Nanobody variants against a Chitiniphilus shinanonensis DUF4224 protein

The target is a DUF4224 domain-containing protein from Chitiniphilus shinanonensis, and the sequence used may be one domain of it. The site is mostly helical, with an adjoining loop, and mixes hydrophobic and charged side chains.

Target sequence: MIRLDRERLREITGLQQRGAQVRWFKRHFGVELPCDQAGPILTEQAFEALVNKRCGIFAGAEGVQSARPRVHPRSR

Starting nanobody (VHH, 116 residues): QVQLVESGGGLVQPGGRLRLSCAASGFTHPIFAVQWYRQSPGTERELVAAIRLFSGRTDYGDSVKGRFTISRDNAKTTVYLEMNSLKPEDTATYYCSAFTPPEEYWGRGTQVTVSS

Co-folded model of the target and the binder:
Amino acid sequence: MIRLDRERLREITGLQQRGAQVRWFKRHFGVELPCDQAGPILTEQAFEALVNKRCGIFAGAEGVQSARPRVHPRSR
Amino acid sequence: QVQLVESGGGLVQPGGRLRLSCAASGFTHPIFAVQWYRQSPGTERELVAAIRLFSGRTDYGDSVKGRFTISRDNAKTTVYLEMNSLKPEDTATYYCSAFTPPEEYWGRGTQVTVSS
């Protein structure tokens, strides 16, 4: 498993500081990530799992769809 | 400002082909995933295909595997759904969605009708 490096974390979050990045993941994905000198500790696979869950993309073996995909990009 | 615009829908005969496009504009953060969904009247929305823009990894619903291909252009601003060997069962409104935290964005849909 390949851990996300500093450049990837900056691309994903738009933030430079590791504390801000940890708070970003909590805000947008509801997860409390451990952190070291390089920032939040998260693999690419785990990040894709967070995205899949948030978007309902074939999340896990159950095949469960997101309950509420939105269809109105204009208002939100 | 943020927009997703689907195009390429239409009426085709069984066995035919269509290429849907989902053009993204106005996004301020990278798009992490793009998905195609479809829905027929009286049915629940079905996930058709997905692409993760960081890895390029794709997934397909069982009913379309081997017939549909999701892809992206080099600029990653347009995502395509190439539909081959179309069947009447593929008739639906097709929607693209894009996930860029904190939000998911959706297009208004494009109609695909497969009929003799």

Residues are numbered sequentially along each chain, not by an antibody scheme. All structures here are modeled, so every effect on binding is a prediction rather than a measurement.

At the start, the binder's CDR1 lies against target I12, W24, F47 and V51, and CDR2 reaches target E48 and N52. CDR3 covers target H28, F29, R54 and C55, while framework L47 meets the target's loop residues I57 and F58. Each variant is made from, and compared with, the current lead, meaning the best design so far. Edits always refer to binder residues.

1. F32->E, in CDR1, makes predicted binding much stronger and becomes the current lead. The phenylalanine rests on target I12, W24, F47 and V51. In a shifted pose, the glutamate keeps the last two contacts and forms a salt bridge with target R8. Pairing with that arginine appears to outweigh both the lost packing and the like charge of nearby target E44.

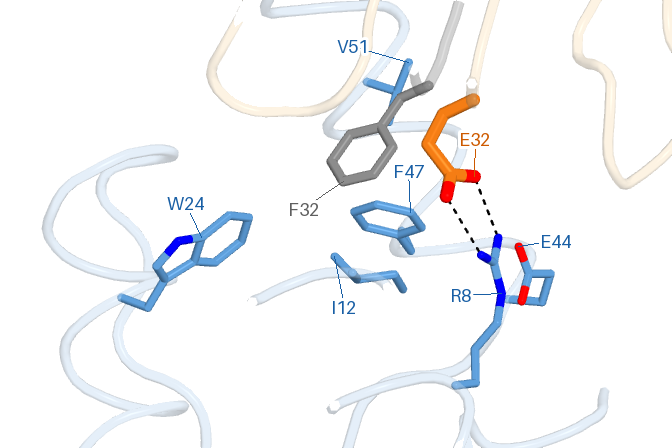
F32->E, with the old side chain in gray, the new one in orange, and target R8, I12, W24, E44, F47 and V51 in blue. Each close-up shows one of several predicted models, with close polar atoms joined by dashes; only those that persist from model to model count as bonds in the text.

2. R52->F, in CDR2, is predicted to bind better and is kept. The arginine lies against target E48 and hydrogen-bonds to target N52, whereas the ring packs against both and adds target V51, suggesting that this helix face suits a broad nonpolar group. The pose also moves, letting binder Y37 hydrogen-bond to the backbone of target C55.

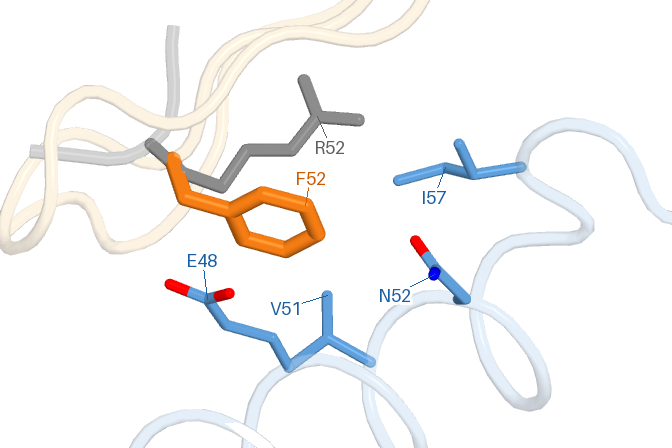
R52->F beside target E48, V51, N52 and I57.

3. A50->P, in CDR2, is predicted to be neutral, so the current lead stands. Alanine contacts target I57, and proline reaches target F58 as well. The extra contact with this loop brings no evident benefit.

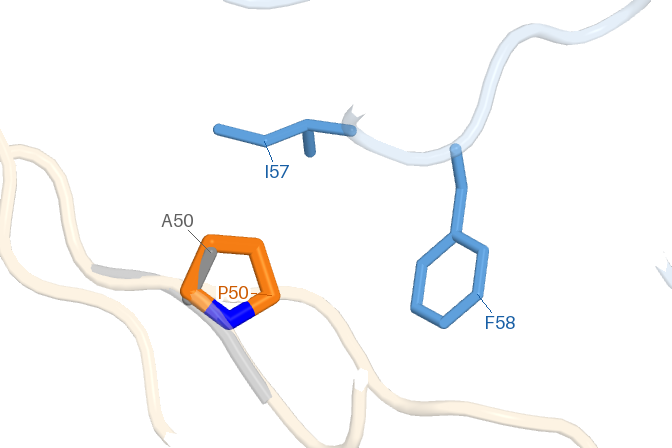
A50->P near target I57 and F58, with the old binder overlaid on the new pose.

4. D59->A, in CDR2, leaves predicted binding about the same and is not kept. Either side chain sits against target F58, so the carboxylate seems dispensable. The pose shifts and binder Y37 loses its hydrogen bond, at no apparent cost.

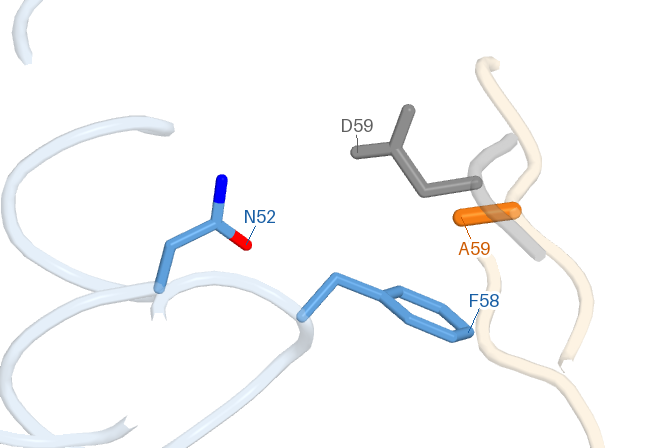
D59->A with target N52 and F58.

5. R57->L, in CDR2, comes out behind in the prediction and is dropped. Arginine forms a salt bridge with target E48, which leucine only grazes. Removing a positive charge beside that acid is a plausible cause. The shifted pose gains contacts elsewhere, including a salt bridge from binder E104 to target R70, but they do not make up the difference.

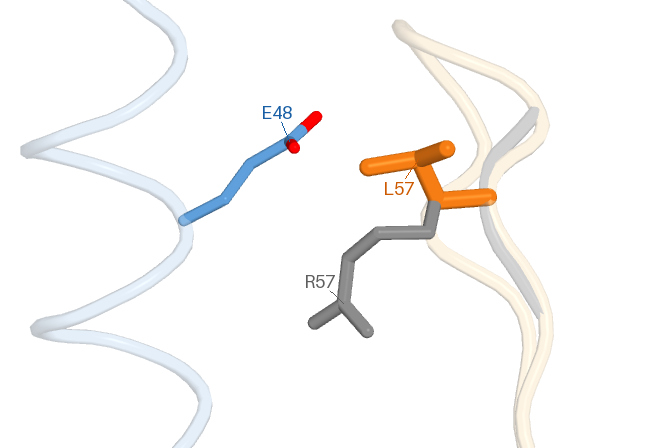
R57->L next to target E48, with the old binder overlaid on the new pose.

6. For H29->R, in CDR1, the predicted effect is positive, and the variant becomes the current lead. Histidine has no stable partner, while arginine hydrogen-bonds to the backbone of target E11 and I12. Its long side chain suits exposed carbonyls near a helix end, but the pose moves too, so the gain need not come from those bonds.

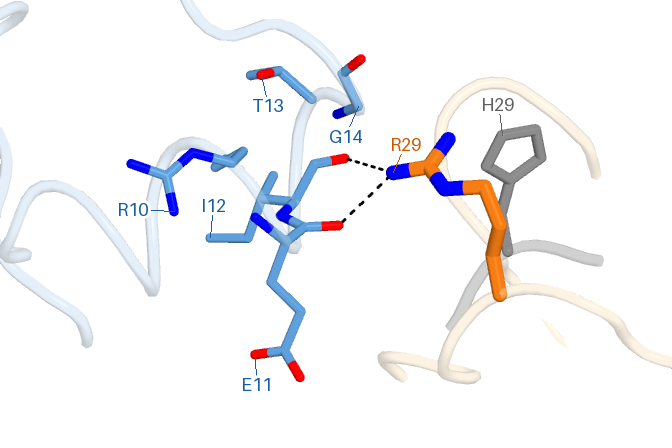
H29->R alongside target R10, E11, I12, T13 and G14.

7. V34->A/E104->K, in CDR1 and CDR3, comes out level in the prediction and is not adopted. Neither residue at binder position 34 engages the target steadily, and position 104 swaps a glancing contact with target H72 for one with target C55. As the pose shifts, binder F52 gains target F58, while binder R29, Y37 and F99 lose contacts. The separate effects of the edits are unknown.

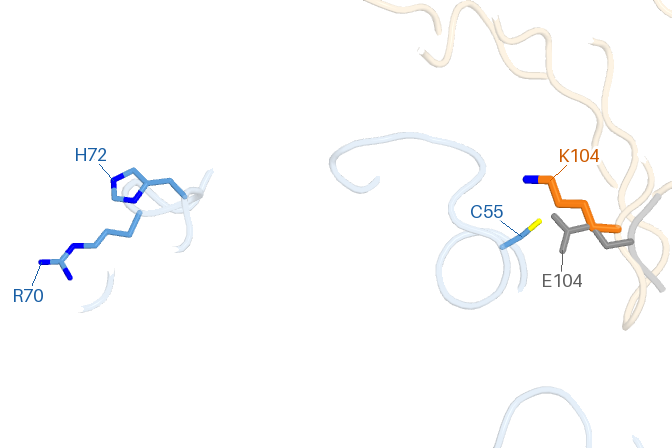
E104->K with target C55, R70 and H72.

8. L53->M, in CDR2, makes no appreciable difference to predicted binding and is left out. Neither side chain holds a contact with the target, which fits the result, although binder W106 picks up target P69.

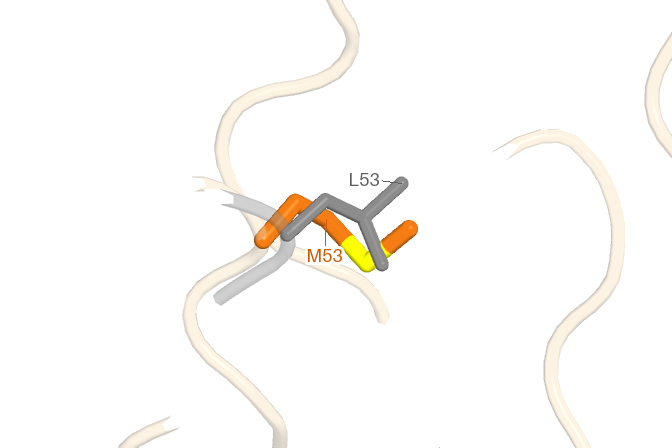
L53->M, with no target residue near enough to draw.

9. A33->L/E104->K, in CDR1 and CDR3, is predicted to be beneficial, and both edits are carried forward. Alanine only brushes target V51 and I57, whereas leucine packs against target V51 and C55. Lysine replaces a marginal contact with target H72 by a hydrogen bond to the backbone of target C55. Binder Q35 and A50 both lose target I57. Since the lysine brought no gain in variant 7, fuller packing by leucine may matter, but neither edit is tested alone.

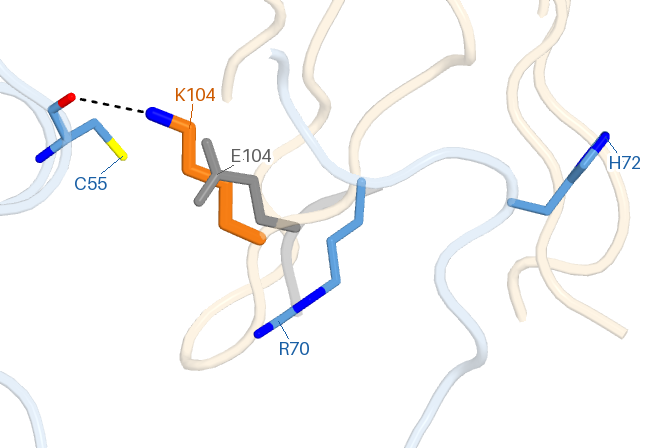
E104->K near target C55, R70 and H72.

10. With R29->G/E32->L, both in CDR1, predicted binding is much weaker, and the pair is rejected. Glycine gives up the hydrogen bonds that arginine now makes to the backbone of target I12 and T13. Leucine keeps target F47 and adds target I12, but cannot form the salt bridge with target R8. The pose shifts, and this variant alone cannot show which loss matters more.

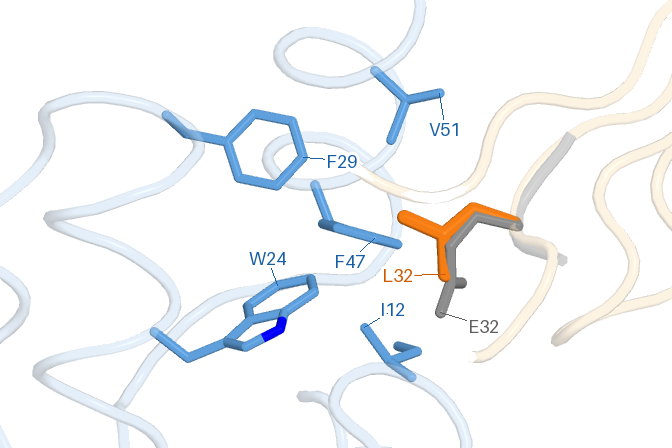
E32->L among target I12, W24, F29, F47 and V51, with the old binder overlaid on the new pose.

11. L33->S/K104->H, in CDR1 and CDR3, falls far behind in the prediction and is discarded. The small, polar serine loses leucine's packing against target C55 and scarcely reaches target V51. Histidine lies against target C55 and F58 without lysine's backbone hydrogen bond. This patch seems important, though the edits come together and the pose moves, so neither can be singled out.

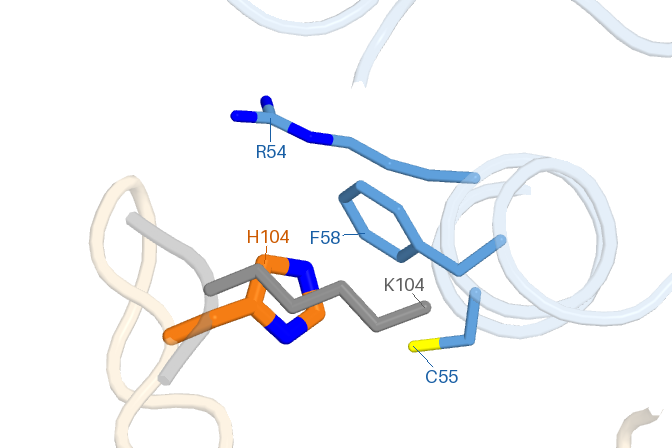
K104->H beside target R54, C55 and F58.

12. E32->D/P101->I, in CDR1 and CDR3, is predicted to bind worse, leaving the current lead in place. Aspartate still touches target F47 but makes no salt bridge with target R8, probably because it is shorter. Isoleucine keeps proline's contacts with target W24 and F29 and adds target H28 and F47, while binder F99 loses target F29 in the shifted pose. Either edit could be responsible.

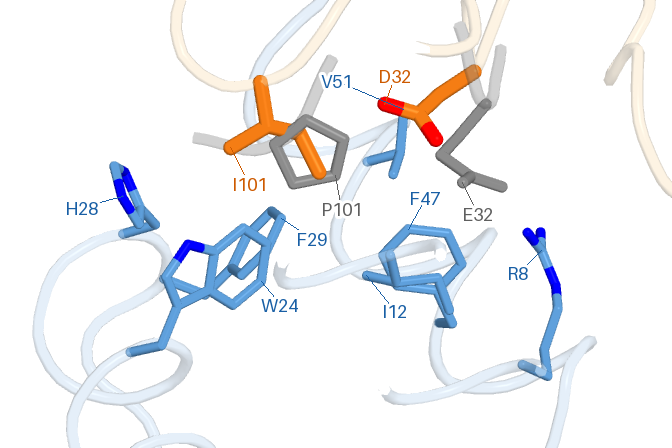
E32->D/P101->I with target R8, W24, H28, F29 and F47.

13. R29->K, in CDR1, has a neutral predicted effect and is not taken up. Lysine keeps the hydrogen bond to the backbone of target I12 and loses the one to target T13, which therefore appears to contribute little.

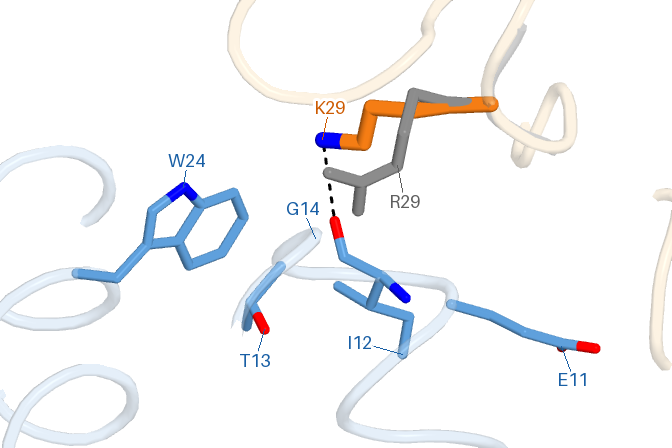
R29->K near target E11, I12, T13 and G14, with the old binder overlaid on the new pose.

14. R29->G on its own is predicted to bind about as well as the current lead, which stays. This CDR1 position loses its hydrogen bonds to target I12 and T13, so they seem unnecessary in this design, and the contacts do not fully explain the gain in variant 6. The result also points to E32->L as the damaging edit in variant 10.

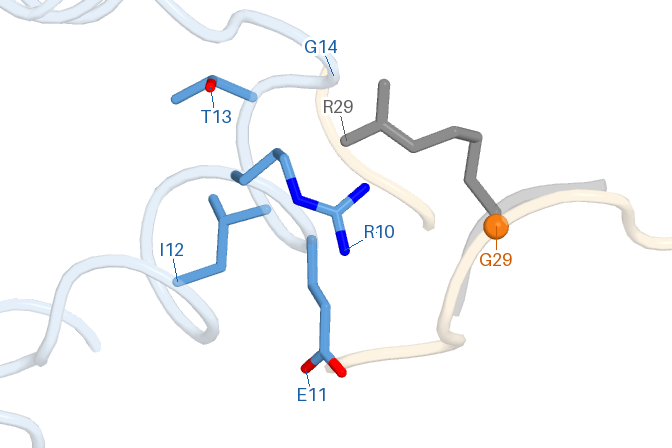
R29->G alongside target R10, E11, I12, T13 and G14.

15. After R57->K, in CDR2, predicted binding is essentially unchanged, and arginine is retained. Lysine loses the salt bridge and only skims target E48, and the shifted pose breaks binder Y37's hydrogen bond. Leucine has the same losses in variant 5 yet fares worse, suggesting that a nearby positive charge matters more than the exact bridge.

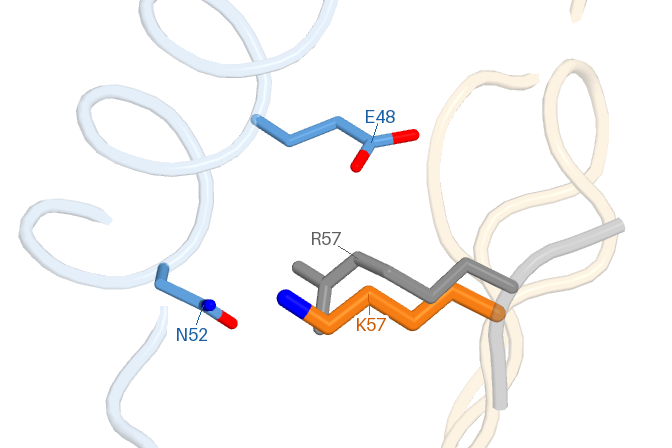
R57->K with target E48 and N52.

16. F54->Y, in CDR2, ties with the current lead in the prediction and is set aside. Both rings lie against target R8 and E44 despite a change in pose, and the added hydroxyl finds no hydrogen-bond partner on the target.

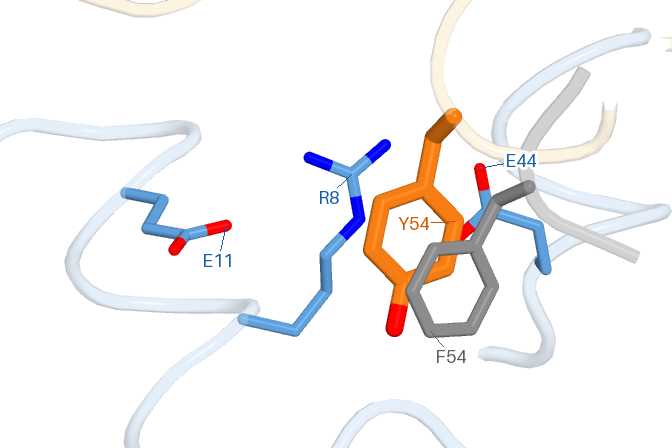
F54->Y beside target R8, E11 and E44.

17. E32->W, in CDR1, is predicted to be deleterious and is not kept. Tryptophan packs against target R8, I12 and F47, but the salt bridge is gone, and contacts made by binder F54 and P101 rearrange. Covering the arginine with a ring is apparently a poorer option than pairing with its charge.

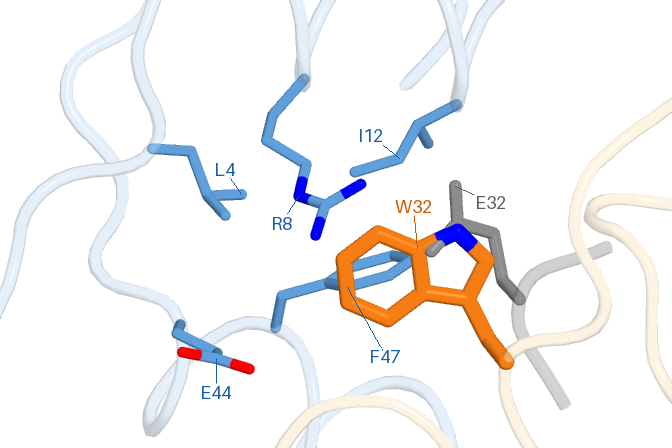
E32->W among target L4, R8, I12, E44 and F47.

18. Y105->L, in CDR3, is neutral in the prediction, and the current lead is unchanged. Neither residue has a lasting contact with the target, so there is little at the interface for the edit to alter.

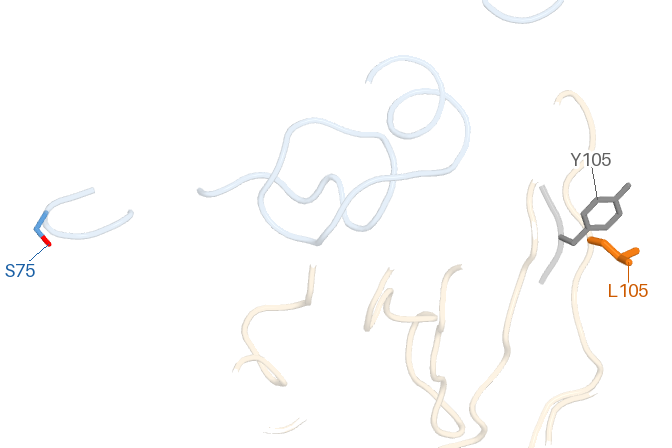
Y105->L with target S75.

19. For E32->L alone, in CDR1, the predicted effect is strongly negative, and the edit is rejected. Leucine contacts target I12 and F47 but forfeits the salt bridge with target R8. In the shifted pose, binder F54 gains contacts and binder R29 loses its hydrogen bond to target I12. This edit is enough to give a loss like that of variant 10, supporting the view that the position needs a charge partner for the arginine more than extra hydrophobic surface.

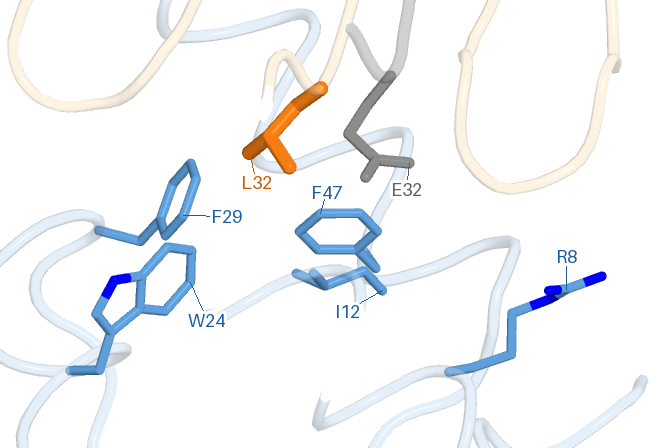
E32->L with target R8, I12, W24, F29 and F47.

The best design overall is variant 9, which carries H29->R/F32->E/A33->L/R52->F/E104->K. It is predicted to bind far better than the starting nanobody, and its interface is modeled with confidence.

Final sequence: QVQLVESGGGLVQPGGRLRLSCAASGFTRPIELVQWYRQSPGTERELVAAIFLFSGRTDYGDSVKGRFTISRDNAKTTVYLEMNSLKPEDTATYYCSAFTPPEKYWGRGTQVTVSS

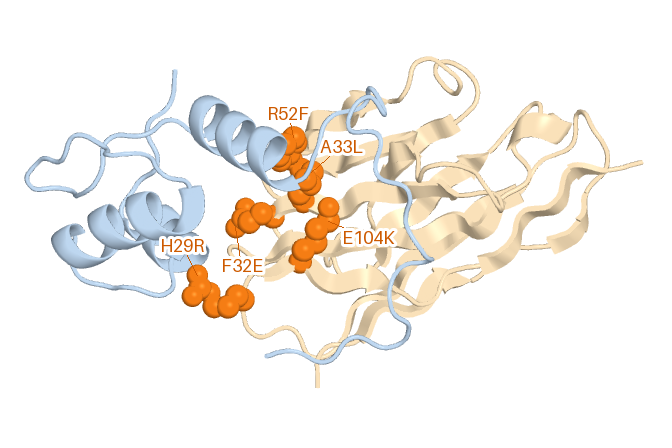
The final complex, with the target in pale blue, the binder in pale orange and side chains that differ from the start as orange spheres.

The predictions most clearly favor glutamate at binder position 32, where it reaches target R8 while resting on target F47. They also favor phenylalanine over arginine at binder position 52, against target E48, V51 and N52, and a positive residue at binder position 57, near target E48. Binder L33 and K104 are supported as a pair, providing hydrophobic packing against target V51 and C55 and a hydrogen bond to the latter's backbone. Binder F99, P101 and P102 cover the target's aromatic patch of W24, H28 and F29, though their individual contributions are untested.

The predictions disfavor hydrophobic or aromatic residues at binder position 32, leucine at 57, and the pairs L33->S/K104->H and E32->D/P101->I. At binder position 29, arginine improves on histidine, but lysine or glycine serves about as well in the final design. Binder positions 50, 53, 54, 59 and 105 tolerate the edits tried, with no predicted gain.